User: How does a binder hold on to a site where positively charged arginines and lysine lie beside nonpolar leucine, valine and proline? The target is the plasmid maintenance system killer protein from Pseudomonadota.

Target: MIVSFADPETELIWSGRRSRKLPSDIQGVALRKLRLLNQARVLGDLRVPPGNRLEALRADRQGQHSIRINDQWRICFVWDDRGPINVEIVDYHG

Starting minibinder: NEPPLTELQKALKKNPAALREYMRDFVEDARDDVEDGEITEKELREYKRVAVRFFKRIAPKKMKKELEKAADKIEELIKRLSR

Co-folded model of the target and the binder:
């Protein structure tokens, strides 16, 4: 289960509310991906569905992982023994 | 020999509403990848195999038609890519 958020807009979407700061066209997908993240029991669960493109991040985000929203946006998090912490929706070109 | 069920599979098996939602989310994820142009036909066929194997092991008999409908929706997406 999701333990904490690093970003108030991500937490707002998780609560079922709309963000005025994030693009309107990603918020439905973002919520769906947050639900998948909340259901995961271990990190490896997030390899399904494969479209998540689960990735261990590097450099300034070392120790974090991400799952995909679309080509531009990802959900980043740290996997803790209790579940994902510091969950945030990130503008991630690459 | 089949591997044991994962903890996620065990949890979903105990909760039909959550299982049904997870099945819907899997189909929507496939549709989004097709619309984004981020998935090939070959990848989507593997996606379908993974989905069917995952859910078939844990879906109760009364949900078998729902599983078939979900697989059919992914098959329709595959046919779109094969054109």
């Amino acid at each position: 289960m999701i333990v904490s958020f690093a970003d108030p807009e991500t937490e707002l979407i998780w609560s079922g509310r709309r963000s005025r700061k994030l693009p309107s066209d990603i918020q439905g997908v973002a919520l769906r991906k947050l639900r998948l993240l909340n259901q995961a029991r271990v990190l490896g669960d997030l390899r399904v569905p494969p479209g998540n493109r689960l990735e261990a991040l590097r450099a300034d985000r070392q120790g974090q992982h991400s799952i995909r929203i679309n080509d531009q946006w990802r959900i980043c998090f740290v996997w803790d023994d209790r579940g994902p912490i510091n969950v945030e929706i990130v503008d991630y070109h690459g | 020999n089949e591997p044991p069920l994962t903890e996620l599979q065990k949890a979903l098996k105990k909760n039909p509403a959550a299982l049904r939602e997870y099945m819907r989310d899997f189909v929507e994820d496939a549709r989004d990848d097709v619309e984004d142009g981020e998935i090939t036909e070959k990848e989507l066929r593997e996606y379908k195999r993974v989905a069917v194997r995952f859910f078939k092991r844990i879906a109760p008999k009364k949900m078998k038609k729902e599983l078939e409908k979900a697989a059919d929706k992914i098959e329709e997406l595959i046919k779109r890519l094969s054109r």

Model: It has to balance pairing charges with covering nonpolar surface. All structures and binding changes here are computed, with no confirming measurement.

User: What happens with binder mutations Asp25 to His and Asp29 to Met?

Model: Both sit on helix 2, where Asp25 forms a salt bridge with target Arg35, and Asp29 with target Arg32 and Lys33. The calculation strongly disfavors this mutant and finds no reliable pose. Neither mutation can be blamed individually.

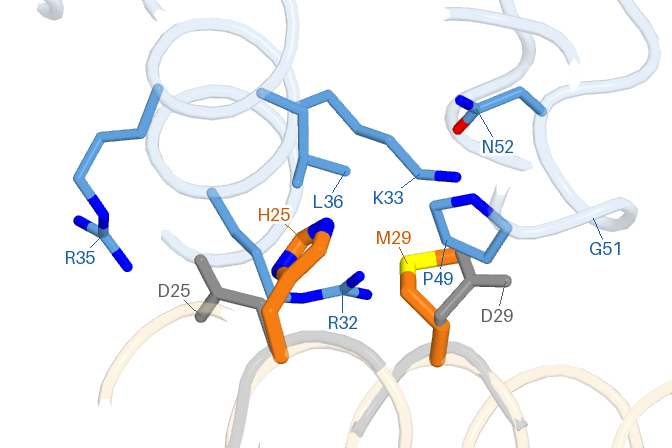
Asp25 to His and Asp29 to Met overlaid on the earlier pose near target Arg32 and Arg35, with old side chains gray, new orange and target residues blue. Only one of the repeated predictions is pictured each time, with dashes for its possible hydrogen bonds; only those that persist from model to model count as bonds in the text.

User: And Asp29 to Asn alone?

Model: This removes the charge facing target Arg32 and Lys33, and is predicted to impair binding greatly. No dependable pose emerges; perhaps the amide sacrifices salt bridges without adding nonpolar packing.

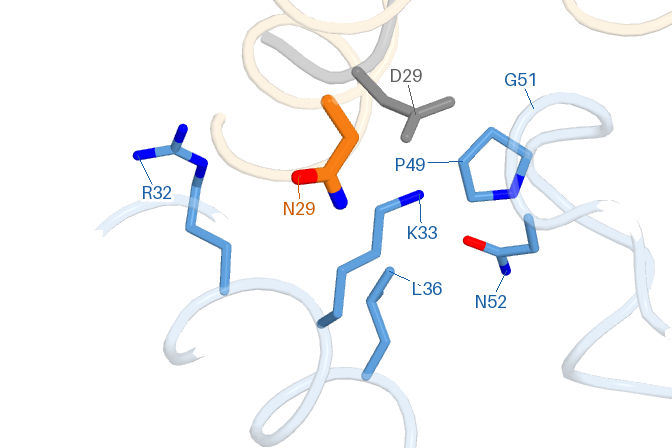
Asp29 to Asn near target Arg32 and Lys33.

User: What about Ala11 to Tyr with Asp33 to Leu?

Model: Ala11, on helix 1, grazes target Arg41; Asp33, on helix 2, pairs with target Arg68. The mutant is predicted to bind much more tightly and becomes the running best, the base and comparison for further mutations. Tyr11 rests against target Arg41 and Leu33 against target Gly51. Either contact might explain the gain.

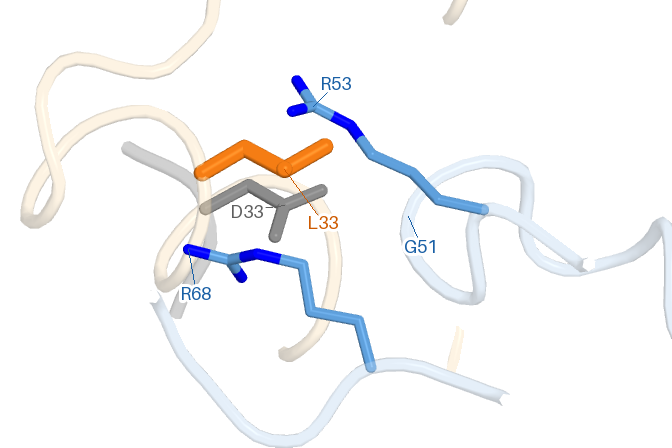
Asp33 to Leu near target Gly51 and Arg68.

User: Asp25 to Leu with Asp29 to Tyr?

Model: Asp25 now touches target Arg32, while Asp29 pairs with target Lys33 and hydrogen-bonds to the target's Gly51 backbone. This is a far poorer predicted binder, with no convincing placement. Tyrosine may be too bulky, though its effect is not isolated.

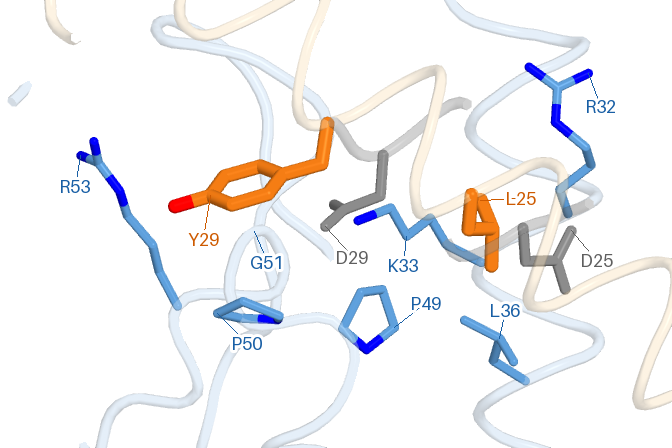
Asp25 to Leu and Asp29 to Tyr near target Arg32 and Lys33.

User: Leu8 to Phe with Phe54 to Lys?

Model: Leu8, on helix 1, meets target Asp45; Phe54, on helix 3, covers target Val48. Predicted binding is much weaker. Phe8 reaches target Gln39 and Asp45, but Lys54 hardly meets Val48, suggesting a cost in lost nonpolar cover.

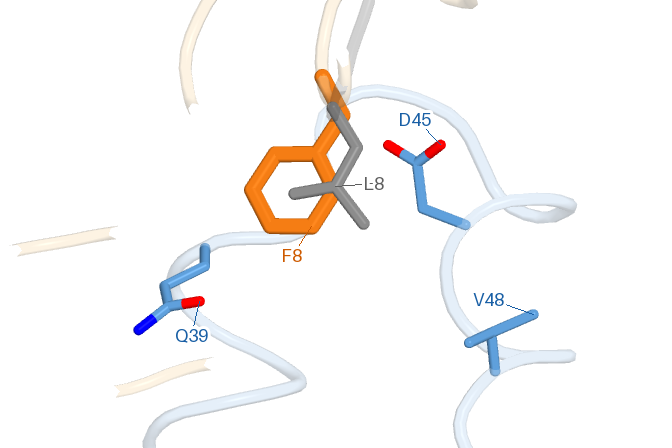
Leu8 to Phe near target Gln39 and Asp45.

User: Asp32 to Pro with Glu38 to Met?

Model: Asp32 pairs with target Arg32, and loop residue Glu38 with target Arg53. The mutant is heavily disfavored by the calculation and lacks a trustworthy pose. Both charges disappear, and proline may distort helix 2.

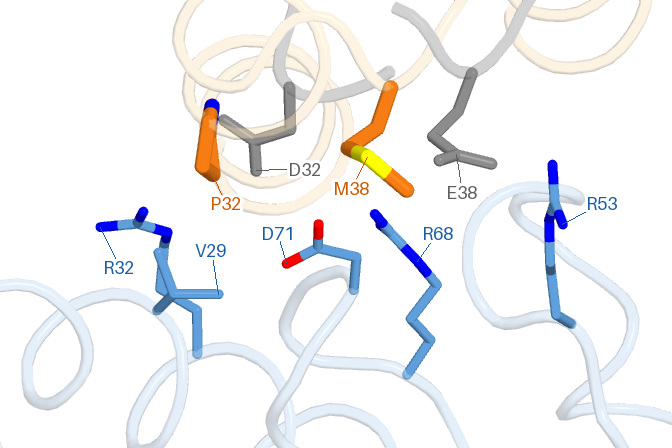
Asp32 to Pro and Glu38 to Met near target Arg32 and Arg53.

User: Phe26 to Met with Leu33 to Ile?

Model: Phe26, on helix 2, lies against target Val48, Pro49 and Pro50, and Leu33 against target Gly51. The pair is predicted to impair binding. Ile33 keeps its contact, while Met26 misses Pro50 and may fill this patch less well than a ring.

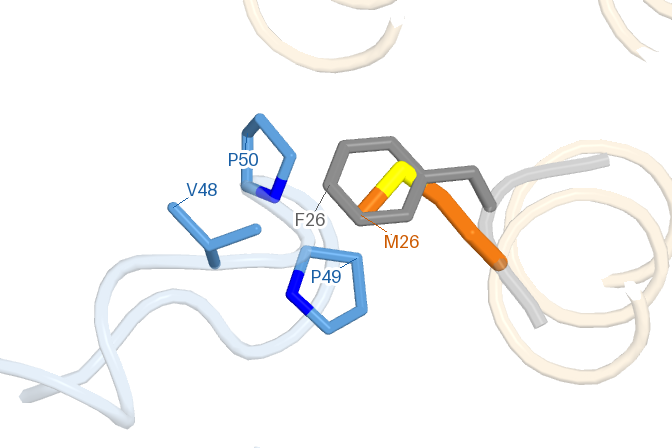
Phe26 to Met near target Val48, Pro49 and Pro50.

User: Glu21 to Tyr with Phe26 to Tyr?

Model: Glu21, on helix 2, brushes target Gln39, and Phe26 covers that same patch. The mutant is predicted to bind more weakly. Both tyrosines preserve the old contacts, leaving the loss unexplained.

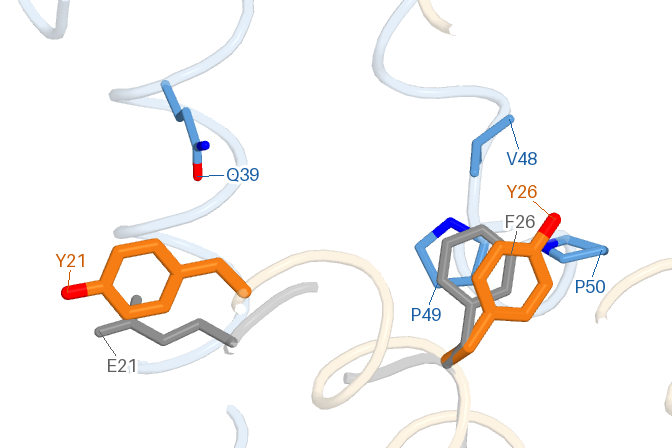
Glu21 to Tyr and Phe26 to Tyr near target Gln39 and Val48.

User: Asp29 to Leu?

Model: Asp29 contacts target Lys33, Pro49 and Gly51. Its replacement is strongly favored by the calculation and joins the running best. Leu29 nestles against target Val29, Arg32 and Lys33. Arginine and lysine have hydrocarbon stems beneath their charges, which leucine's size and shape probably suit.

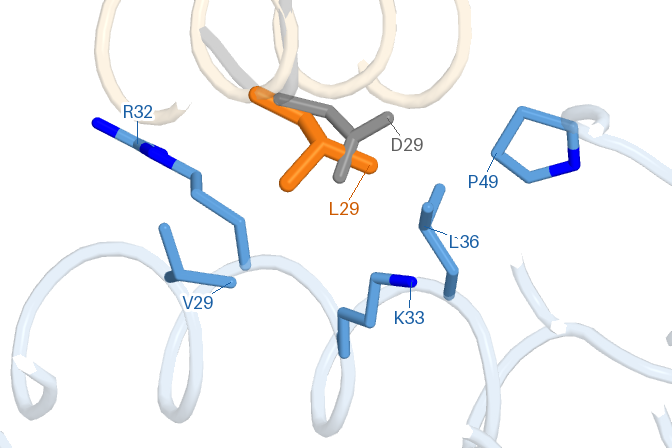
Asp29 to Leu near target Val29, Arg32 and Lys33, with the old binder overlaid on the new pose.

User: Tyr22 to Arg with Arg24 to Met?

Model: On helix 2, Tyr22 contacts target Leu36 and Gln39, while Arg24 sits near the like-charged target Arg35. Predicted binding is far weaker, with no reliable pose. Losing the ring's packing may outweigh any relief of repulsion.

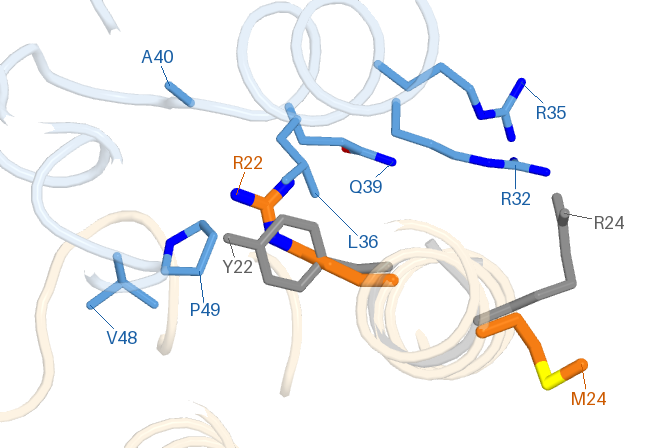
Tyr22 to Arg and Arg24 to Met overlaid on the earlier pose near target Arg35 and Leu36.

User: Arg24 to Lys with Leu29 to Val?

Model: Arg24 neighbors target Arg35; Leu29 touches target Val29, Arg32 and Lys33. This mutant is a much poorer predicted binder. It docks differently: Lys24 has no consistent partner, and binder Val29 meets target Arg35, Leu36 and Gln39. Valine may be too short for leucine's place.

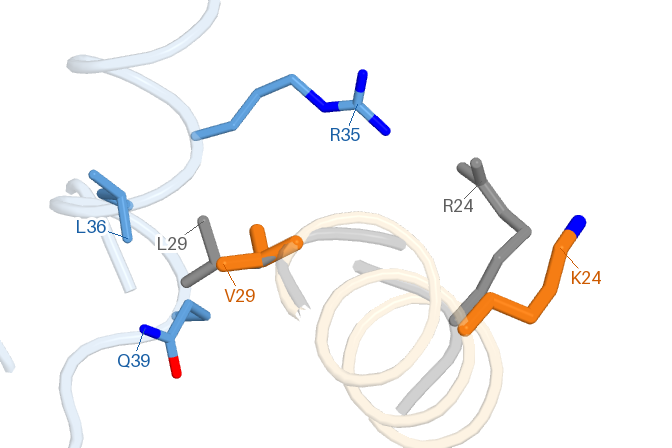
Arg24 to Lys and Leu29 to Val near target Arg35, Leu36 and Gln39, with the old binder overlaid.

User: Glu38 to Gln?

Model: Glu38 now leans on target Asn70. The calculation disfavors the mutation. Gln38 retains that contact, so packing offers no explanation, though negative charge may help near this basic surface.

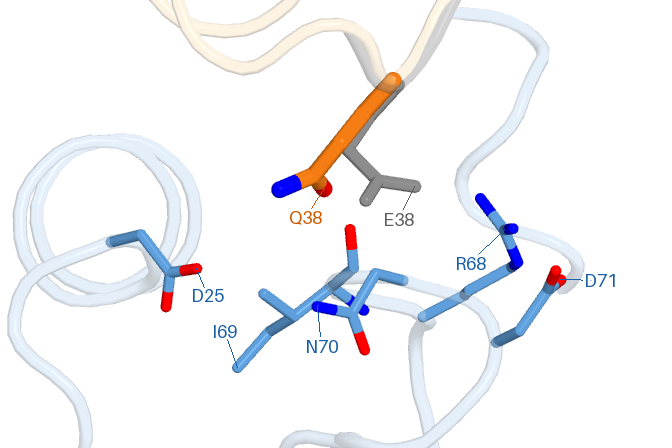
Glu38 to Gln near target Arg68 and Asn70.

User: Glu21 to Arg?

Model: In the running best, Glu21 forms a salt bridge with target Arg35. Reversing its charge is predicted to impair binding severely. The pose changes and Arg21 finds no lasting contact, plausibly through repulsion.

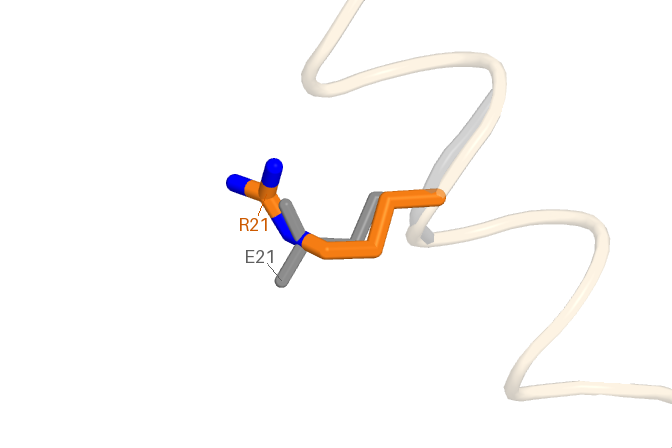
Glu21 to Arg, with the old binder overlaid and no target residue close enough to draw.

User: Tyr47 to Leu?

Model: Tyr47, on helix 3, lies against target Pro49 and Pro50. The mutant is predicted to bind much more weakly and cannot be placed confidently. Aromatic faces pack well against proline rings, which leucine probably cannot reproduce.

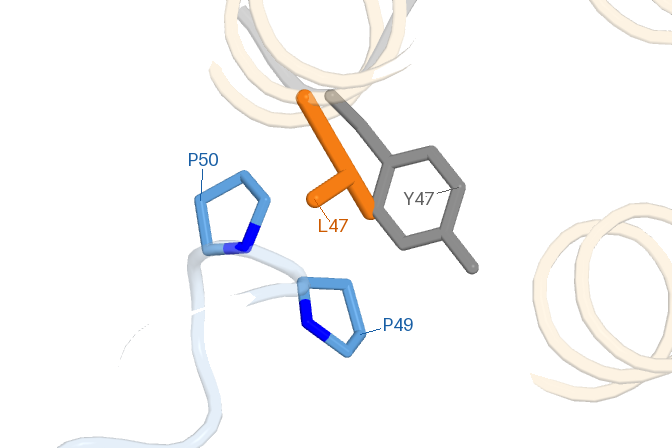
Tyr47 to Leu overlaid on the earlier pose near target Pro49 and Pro50.

User: Glu21 to His with Phe26 to His?

Model: Glu21 pairs with target Arg35, and Phe26 covers target Val48 and Pro49. The calculation strongly disfavors the combination. His21 has no steady partner, while His26 meets target Leu36 and Val48. The lost charge or the more polar ring could be responsible.

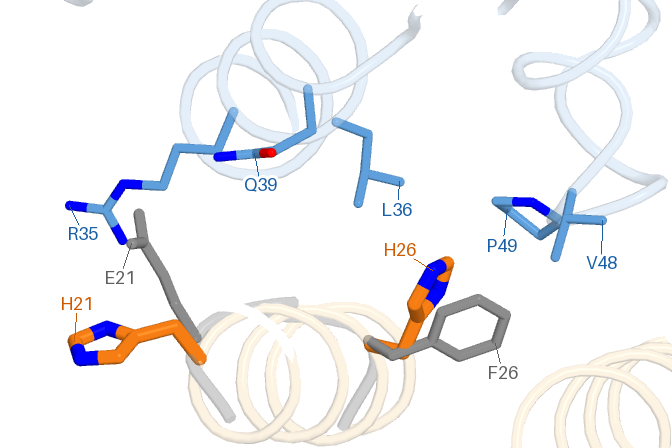
Glu21 to His and Phe26 to His near target Arg35, Leu36 and Val48.

User: Leu8 to Trp?

Model: Leu8 fits among target Gln39, Arg41 and Asp45, its backbone hydrogen-bonding to Asp45. Tryptophan gives a far poorer predicted binder without a credible pose, perhaps because it is too large.

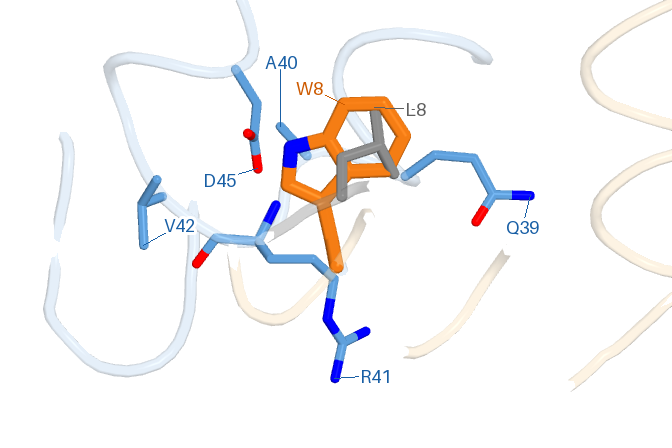
Leu8 to Trp overlaid on the earlier pose near target Gln39, Arg41 and Asp45.

User: Tyr11 to Ala with Asp25 to Leu?

Model: Tyr11 touches target Arg41; Asp25 bridges target Arg32 and Arg35. The pair is predicted to improve binding, and both enter the running best. Ala11 scarcely reaches Arg41, but Leu25 lies along target Arg32, Arg35 and Leu36. That packing may outweigh the lost salt bridges, though neither mutation is isolated. The earlier loss with Leu25 may therefore reflect its companion, Tyr29.

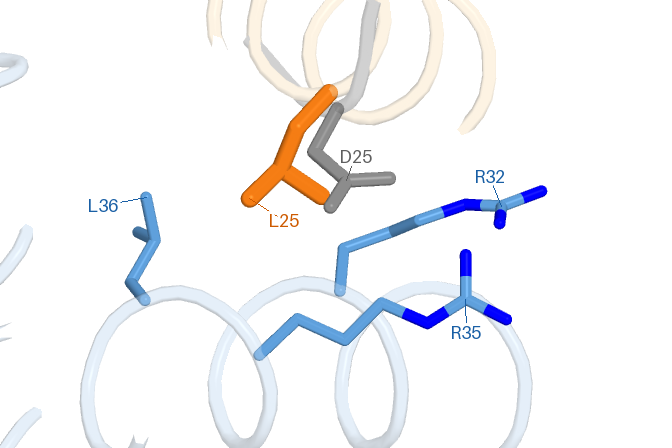
Asp25 to Leu near target Arg32, Arg35 and Leu36.

User: Val50 to Arg?

Model: Val50, on helix 3, contacts target Val48 and Pro50. The mutation is predicted to weaken binding greatly. Arg50 keeps only Pro50, and its long, charged side chain probably suits this nonpolar patch poorly.

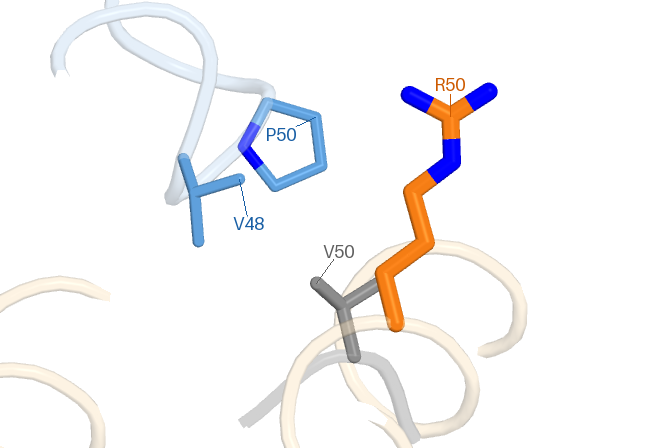
Val50 to Arg near target Val48 and Pro50.

User: Which design ranks highest, and what does this target want?

Model: The best predicted binder, far ahead of the start, carries leucine in place of Asp25, Asp29 and Asp33, with position 11 back at alanine.

Its sequence: NEPPLTELQKALKKNPAALREYMRLFVELARDLVEDGEITEKELREYKRVAVRFFKRIAPKKMKKELEKAADKIEELIKRLSR

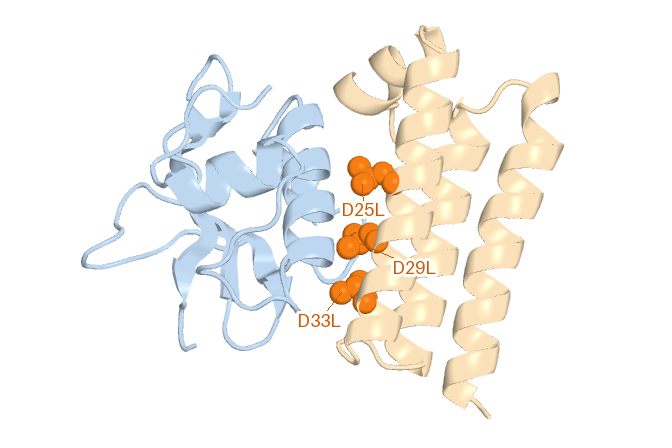
The final complex, with target pale blue, binder pale orange and side chains differing from the start as orange spheres.

The predictions favor leucines at binder positions 25, 29 and 33, together covering target Val29, Arg32, Lys33, Arg35 and Leu36, although only Leu29's benefit is isolated. They favor keeping binder Phe26, Tyr47, Val50 and Phe54 around the target's Val48 to Pro50 loop, Tyr22 against target Leu36 and Gln39, and Leu8 beside target Arg41 and Asp45. Acidic residues remain around this core: binder Glu28 and Asp32 pair with target Arg32, and glutamate is preferred to the replacements tried at 21 and 38.

The predictions argue against arginine at binder positions 21 or 50, tryptophan at 8, asparagine at 29 and leucine at 47. Less certainly, since the evidence comes from paired mutations, they disfavor proline in helix 2, nonpolar shapes other than leucine at 29, and replacing the aromatic residues at 22, 26 and 54.